Biochemist: The target is the Rho-binding antiterminator from Gammaproteobacteria: MKAYKPIPCMLHEQYEFAALKMRYIELVWLDEGGTERSIKVKPIDLFAKQGAEYLKGKTPAGEICLLRLDQIKSPVWAESGEPLLGSRD

The starting nanobody, numbered sequentially along its chain, is: QVQLVESGGGLVQAGDSLTLSCAASGRTDSVLAVGWFRQHPGKEREFVASIDLVLDKTYYADSVKGRFTISRDDVKNMVYLQMNSLKPEDTAVYYCAAALIAFTTPRPSRFDYWGQGTQVTVSS

The two are predicted to dock like this:
Amino acid sequence: MKAYKPIPCMLHEQYEFAALKMRYIELVWLDEGGTERSIKVKPIDLFAKQGAEYLKGKTPAGEICLLRLDQIKSPVWAESGEPLLGSRD
Amino acid sequence: QVQLVESGGGLVQAGDSLTLSCAASGRTDSVLAVGWFRQHPGKEREFVASIDLVLDKTYYADSVKGRFTISRDDVKNMVYLQMNSLKPEDTAVYYCAAALIAFTTPRPSRFDYWGQGTQVTVSS
Repeated sequence: MKAYKPIPCMLHEQYEFAALKMRYIELVWLDEGGTERSIKVKPIDLFAKQGAEYLKGKTPAGEICLLRLDQIKSPVWAESGEPLLGSRD
Repeated sequence: QVQLVESGGGLVQAGDSLTLSCAASGRTDSVLAVGWFRQHPGKEREFVASIDLVLDKTYYADSVKGRFTISRDDVKNMVYLQMNSLKPEDTAVYYCAAALIAFTTPRPSRFDYWGQGTQVTVSS
């Protein structure tokens, strides 16, 4: 079974920029039924552990969450709706 | 896709111990949190315990603290719920759930995959 697939360096830098500038992004993932789900978060940290890379974020309501970077689909800037650089598919 | 199967439920007497198991299969490398929830007849599912699989942090409902312990075995892709000092009010269907996003506030809406449940009945 294959685990983590590294994301493009440019996209990783976009998440780091979002954390530095305290900007919200909208992130998409797929649930068990294949339904797209989305969440709005402000990245607060990025880190690596055991060969995978993670984003720690904070929702507007103040909840802390953790996402694996390779599971995030279609990230966009919340303010403009524009895709993060390096995220095109 | 992730499949979860609970086992270990049954009929026990108050004061007894029971261990529930949750076997995960499929794309389990993408799961960041596992939780146990329970549903009493006619009620909504309520949180019991959860574990953040990245940071190895555990969380418990106040009603089970000190009596229940959640643990994991990564080699077997198993998560366990050790239930000690069982009470009749612990009677419920217990569900294992998995999340692709680990939230600090564990509630049913935060979990993406669910098992079918295992009945635990505690008689007095």

Structural biologist: All structures and binding changes here are computed predictions, not laboratory measurements.

Biochemist: The first step combines L55R in CDR2 with L100A in CDR3. What do those leucines touch?

Structural biologist: Leu55 lies against the target's Phe47, and Leu100 against its Trp29. Computed binding goes down. Arg55 reaches the target's Leu66 but sits near its like-charged Lys56, while Ala100 leaves Trp29. Repulsion or lost packing could be responsible, so the starting design remains the parent.

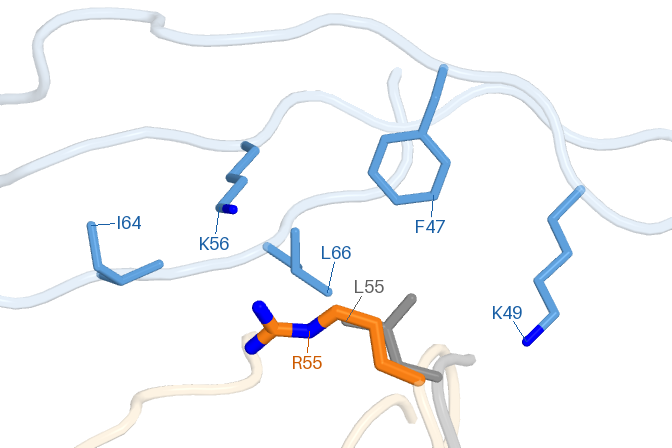
L55R with target Phe47, Lys56 and Leu66; close-ups show the old side chain gray, the new one orange and target residues blue. Dashes in these pictures mark polar contacts in a single prediction; the text follows the consensus of the predictions, so the two can differ.

Biochemist: What about F103N, in CDR3?

Structural biologist: Phe103 rests on the target's Ile39, Glu63 and Cys65. The change is predicted to be severely damaging. No reliable bound arrangement emerges, perhaps because a small polar amide cannot replace a ring on this largely hydrophobic patch.

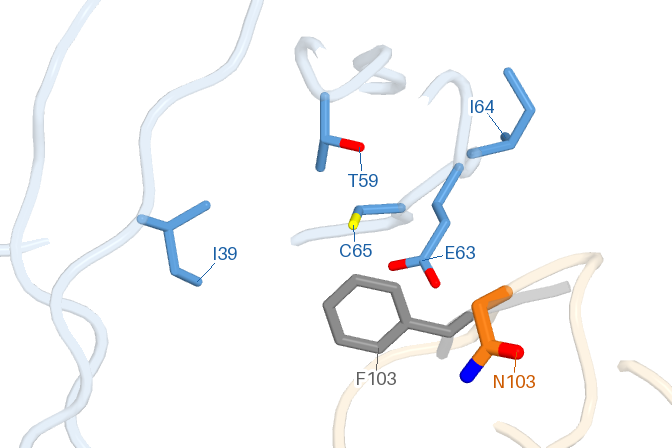
F103N with target Ile39, Glu63 and Cys65.

Biochemist: And F103Y, adding a hydroxyl to that same ring?

Structural biologist: It scores below the parent. Tyrosine keeps the target's Glu63 and Cys65 but loses Ile39, suggesting that the hydroxyl fits poorly there. Phenylalanine stays.

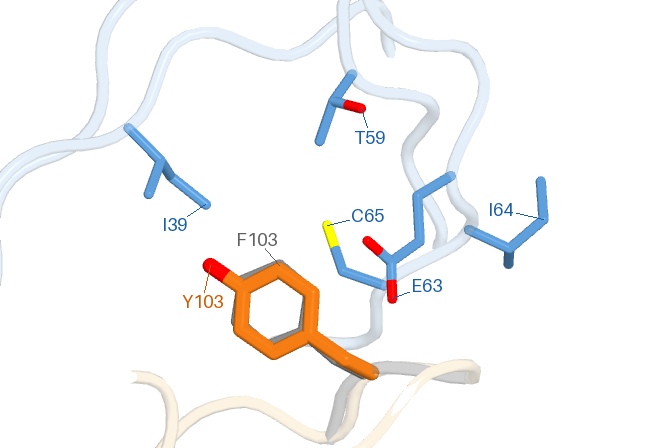
F103Y with target Ile39, Glu63 and Cys65.

Biochemist: How does S30T in CDR1 fare with L100I?

Structural biologist: Ser30 only grazes the target's Arg68 and Gln71, and Leu100 leans on its Trp29. The pair is expected to enhance affinity and becomes the parent. Both new side chains contact Gln71, and Ile100 retains Trp29. Branching near the backbone may fill this space better, though neither change can be credited alone.

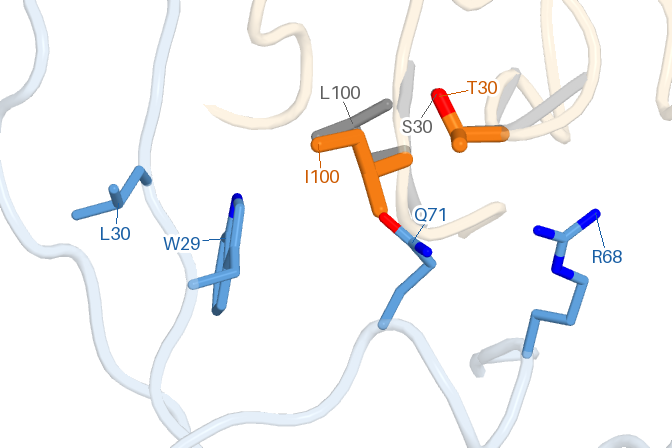
L100I and S30T with target Trp29, Arg68 and Gln71.

Biochemist: What happens with T104D, in CDR3?

Structural biologist: Thr104 sits against the target's Ile64, hydrogen-bonding to that residue's backbone through both its own backbone and its side chain. The change is predicted to be advantageous and joins the parent. Asp104 keeps those interactions, and the binder's Thr105 gains a hydrogen bond to the target's Glu63, although some packing elsewhere disappears. A carboxylate may accept the backbone's hydrogen bond better, but the contacts don't settle this.

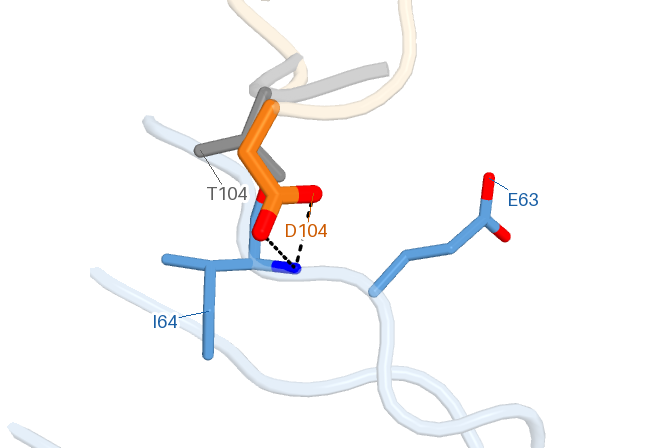
T104D with target Glu63 and Ile64.

Biochemist: Suppose I100L comes with S109E, also in CDR3?

Structural biologist: Ile100 touches the target's Trp29 and Gln71, and Ser109 has a hydrogen bond involving backbone with its Arg37. Computed binding is about level, so the parent stands. Leu100 keeps Trp29 but not Gln71. Glu109 preserves the hydrogen bond without forming a salt bridge, so its charge seems to go unused.

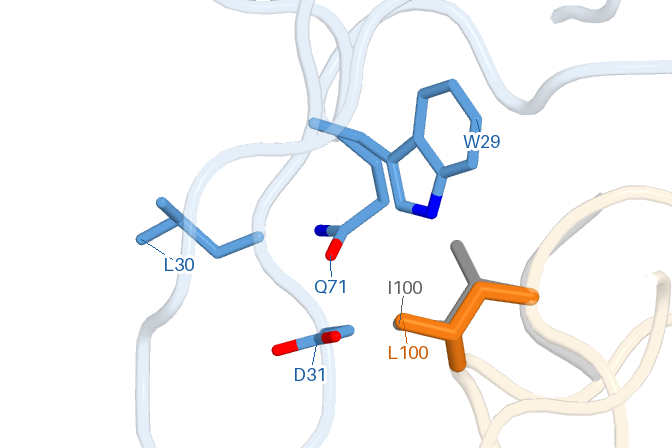
I100L with target Trp29 and Gln71.

Biochemist: What does D104W do?

Structural biologist: It replaces the aspartate that hydrogen-bonds to the target's Ile64, and is expected to reduce affinity sharply. Tryptophan still lies against Ile64 and keeps the bond between backbones, but the side-chain hydrogen bond is gone. Bulk apparently cannot stand in for it.

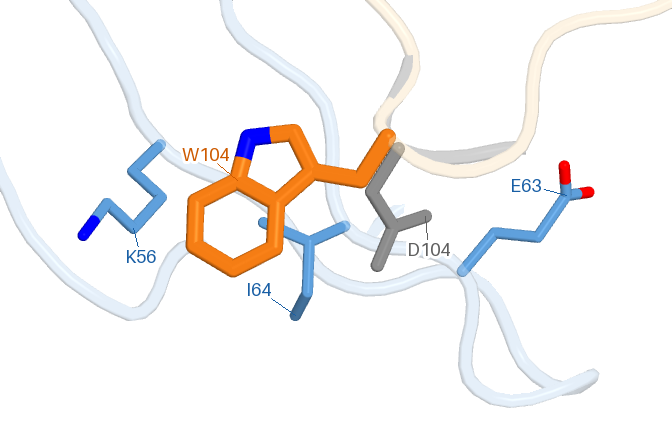
D104W with target Lys56, Glu63 and Ile64.

Biochemist: How about L32Y in CDR1 with R110K in CDR3?

Structural biologist: Leu32 nestles against the target's Tyr54 and Leu67, and Arg110 forms a salt bridge with its Glu63. The pair scores below the parent. Lys110 keeps the bridge, but Tyr32 shifts to the target's Met1 and Trp29, and the binder's Asp29 loses its salt bridge and hydrogen bond to the target's Arg68. The ring may displace CDR1, though its effect isn't isolated.

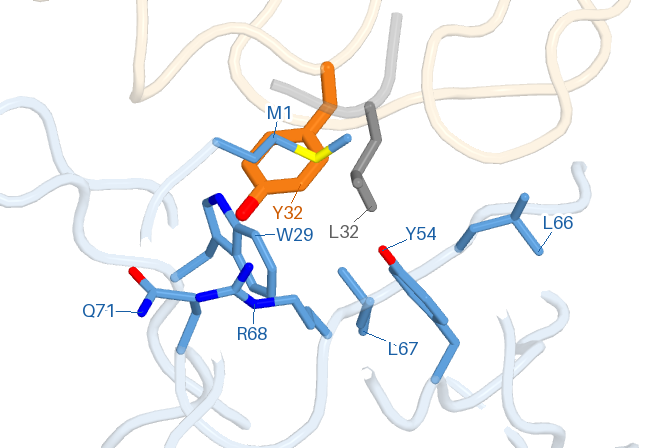
L32Y with target Met1, Trp29, Tyr54, Leu67 and Arg68.

Biochemist: And A102L, within CDR3?

Structural biologist: Ala102 pairs backbone to backbone with the target's Leu66. Computed binding drops. Leucine keeps that bond and adds packing against Leu66, but the binder's Leu32 loses the target's Tyr54, and its Leu55 loses Leu66. The larger side chain probably crowds its neighbors.

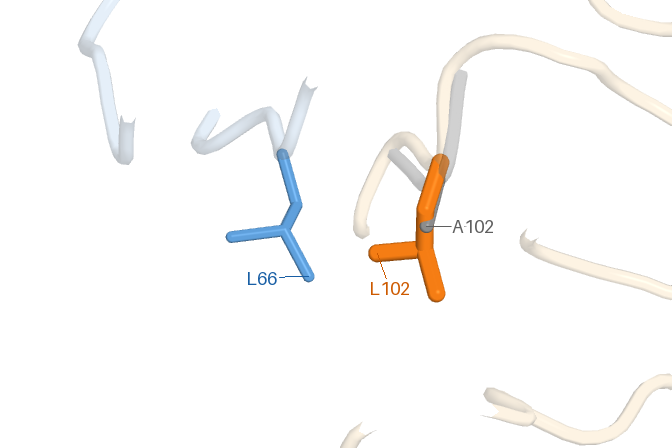
A102L with target Leu66.

Biochemist: What comes of V54D in CDR2 with D112G in CDR3?

Structural biologist: Val54 sits among the target's Phe47, Tyr54 and Leu66, with a backbone hydrogen bond to Lys49. Asp112 forms a salt bridge with the target's Arg37. The pair is predicted to be very damaging, and the binder's placement becomes uncertain. Putting charge in a hydrophobic cluster or removing the bridge could explain it.

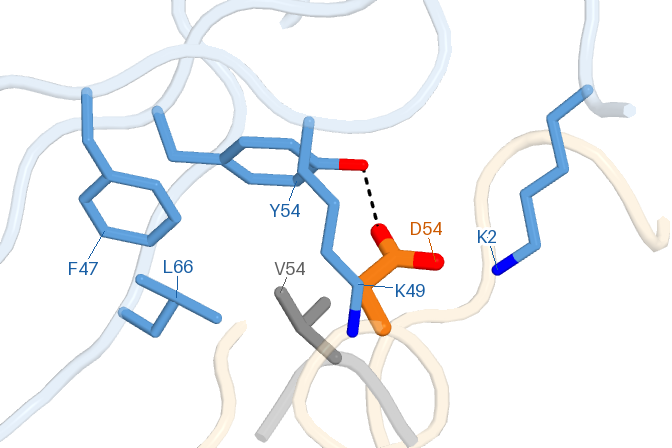
V54D with target Phe47, Lys49, Tyr54 and Leu66.

Biochemist: What about D104A?

Structural biologist: This trims away the carboxylate bonded to the backbone of the target's Ile64. It scores far below the parent. Alanine holds Ile64 only through the bond between backbones. Since small alanine and large tryptophan both fall short, the side-chain hydrogen bond shared by threonine and aspartate looks important.

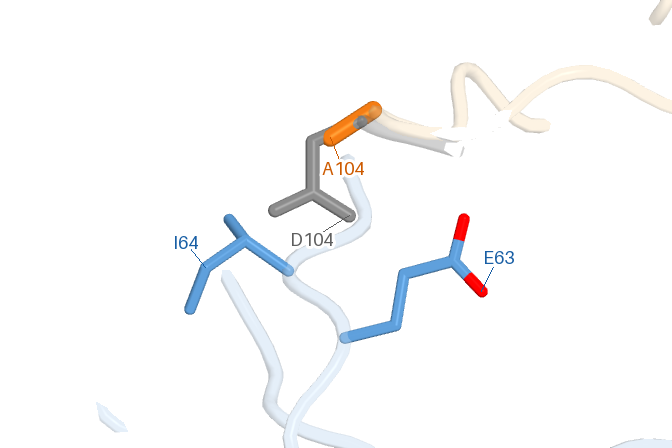
D104A with target Glu63 and Ile64.

Biochemist: And V54E together with Y113R in CDR3?

Structural biologist: Val54 occupies the target's Phe47, Tyr54 and Leu66 cluster, while Tyr113 lies against its Glu32. Computed binding falls steeply, with no dependable pose to inspect. Both variants with an acid at binder position 54 fare badly, hinting that the cluster disfavors negative charge, but each carries a second change.

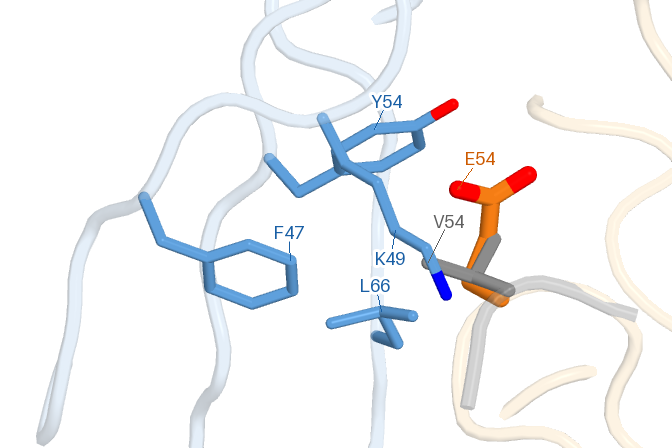
V54E laid onto the parent's pose, with target Phe47, Lys49, Tyr54 and Leu66.

Biochemist: How do I100S and F103L do together?

Structural biologist: Ile100 contacts the target's Trp29 and Gln71, and Phe103 now covers its Ile39 and Cys65. The pair is expected to reduce affinity. Ser100 merely brushes Trp29, and Leu103 keeps Cys65 without reaching Ile39. Both give up hydrophobic contact, so either may contribute.

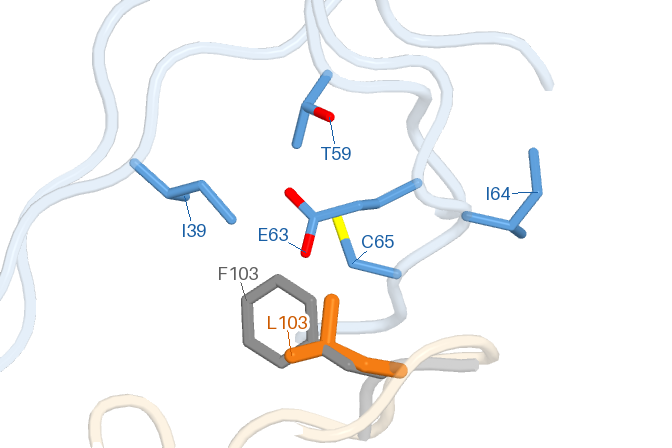
F103L with target Ile39 and Cys65.

Biochemist: What happens next door, with I101Y?

Structural biologist: Ile101 fits against the target's Trp29 and Leu67. The change is predicted to be strongly damaging. Tyrosine keeps both and adds Ile39, yet the binder's Asp112 loses its salt bridge to the target's Arg37. The ring may be too large for the loop to sit as before.

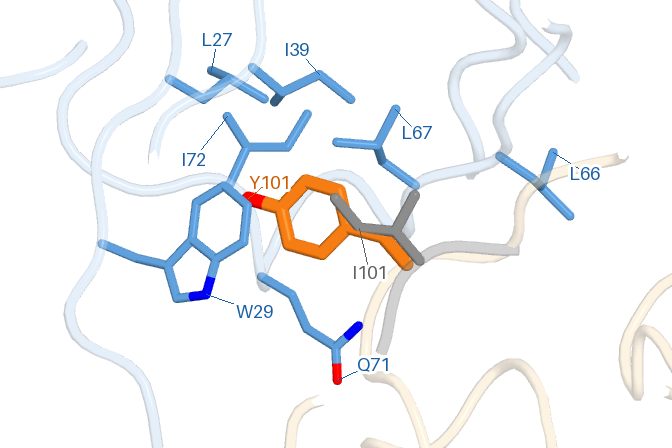
I101Y with target Trp29, Ile39 and Leu67.

Biochemist: What about R110N alone?

Structural biologist: Arg110 is salt-bridged to the target's Glu63. The change is predicted to be tolerated, with no gain to carry forward. Asn110 hardly reaches Glu63, so this bridge seems dispensable, perhaps because the binder's Arg107 also pairs with that glutamate.

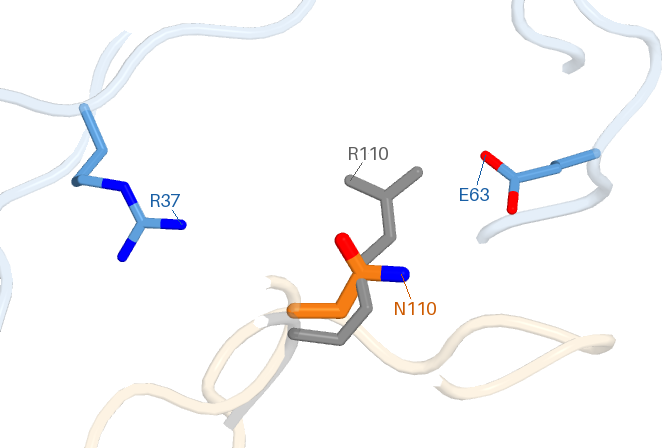
R110N with target Arg37 and Glu63.

Biochemist: And S109N?

Structural biologist: Ser109 has that backbone hydrogen bond with the target's Arg37. The variant scores about the same as the parent, which stays. Asparagine keeps the bond, as glutamate does, suggesting that the side chain matters little.

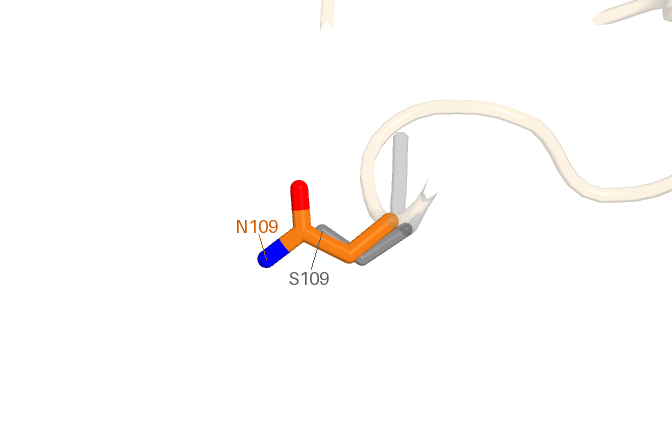
S109N, with no target residue close enough to be drawn.

Biochemist: What does I100V do alongside R107P in CDR3?

Structural biologist: Ile100 spans the target's Trp29 and Gln71, and Arg107 bridges to its Glu63. Computed binding goes down markedly. Val100 retains only Trp29, and Pro107 makes no lasting contact. The binder's Asp104 loses its side-chain bond to the target's Ile64, and Thr105 lets go of Glu63. Proline may distort the loop, though valine could share the blame.

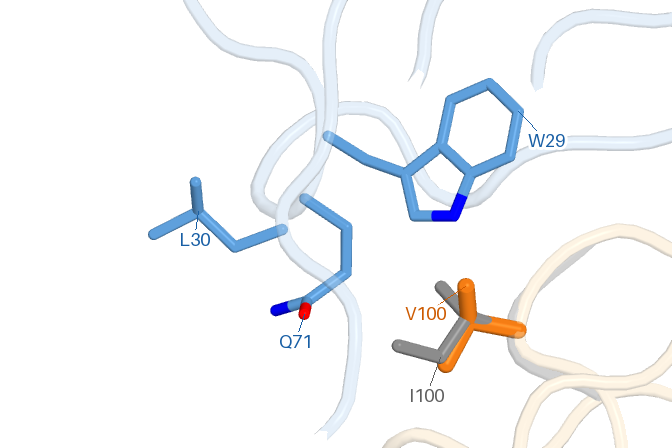
I100V with target Trp29 and Gln71.

Biochemist: How does L32M compare?

Structural biologist: Leu32 rests on the target's Tyr54 and Leu67. Predicted affinity is essentially unchanged, so leucine stays. Methionine keeps both contacts and adds Leu66, suggesting that a flexible hydrophobic chain fits about equally well.

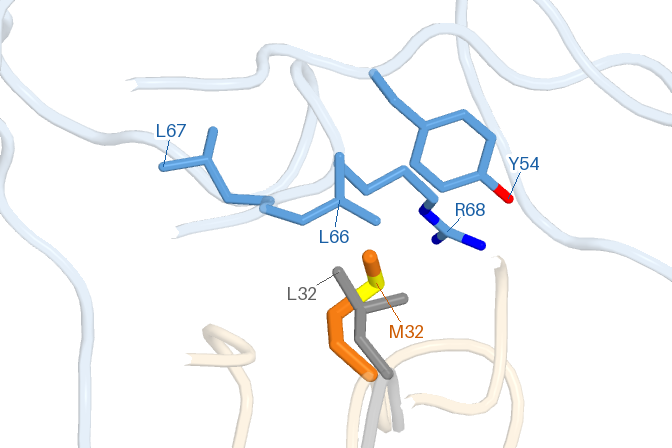
L32M with target Tyr54, Leu66 and Leu67.

Biochemist: And I100E with T105I, both in CDR3?

Structural biologist: Ile100 lies against the target's Trp29 and Gln71, while Thr105 touches and hydrogen-bonds to its Glu63. The pair scores below the parent. Glu100 only skims the surface, and Ile105 has no hydroxyl to offer Glu63. Either loss could account for it.

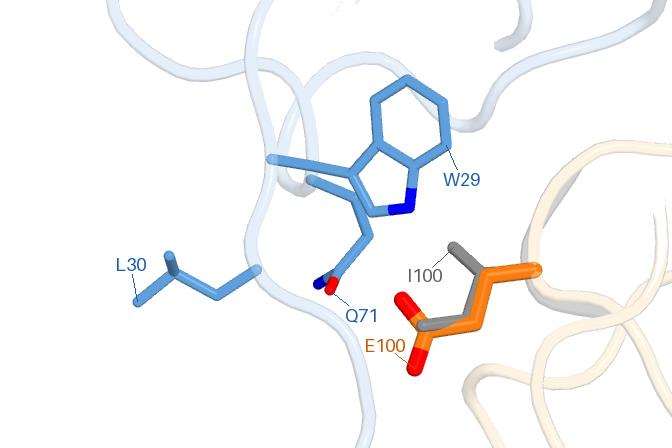
I100E with target Trp29 and Gln71.

Biochemist: Which design comes out best overall?

Structural biologist: The one carrying S30T, L100I and T104D. It scores far above the start, and its interface is confidently predicted: QVQLVESGGGLVQAGDSLTLSCAASGRTDTVLAVGWFRQHPGKEREFVASIDLVLDKTYYADSVKGRFTISRDDVKNMVYLQMNSLKPEDTAVYYCAAAIIAFDTPRPSRFDYWGQGTQVTVSS

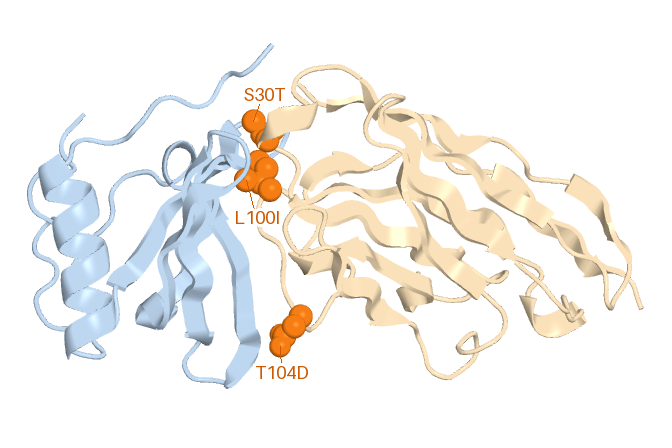
The whole final complex, with the target pale blue, the binder pale orange and side chains that differ from the start as orange spheres.

Biochemist: So what does this target want from a binder?

Structural biologist: The predictions favor a CDR3 that pairs its backbone with the target's Ile64 and Leu66, through binder positions 104 and 102. Position 102 does better as alanine than leucine. Position 104 appears to need a side chain that hydrogen-bonds to Ile64's backbone, with aspartate the best tried. Around these, the models prefer Ile101 against the target's Trp29 and Leu67, Phe103 over its Ile39 and Cys65, and isoleucine or leucine at 100.

Outside CDR3, they favor leucine or methionine at 32. With less certainty, since the changes come in pairs, they support Thr30 by the target's Gln71 and hydrophobic Val54 and Leu55 by its Phe47. The binder's Asp29, Arg107 and Asp112 make salt bridges that look worth preserving, while positions 109 and 110 seem forgiving.

The predictions argue against tyrosine at 101, polar groups at 103, and alanine or tryptophan at 104, and more tentatively against acids at 54 and proline at 107. Extra contacts are not expected to help when they disturb those already in place.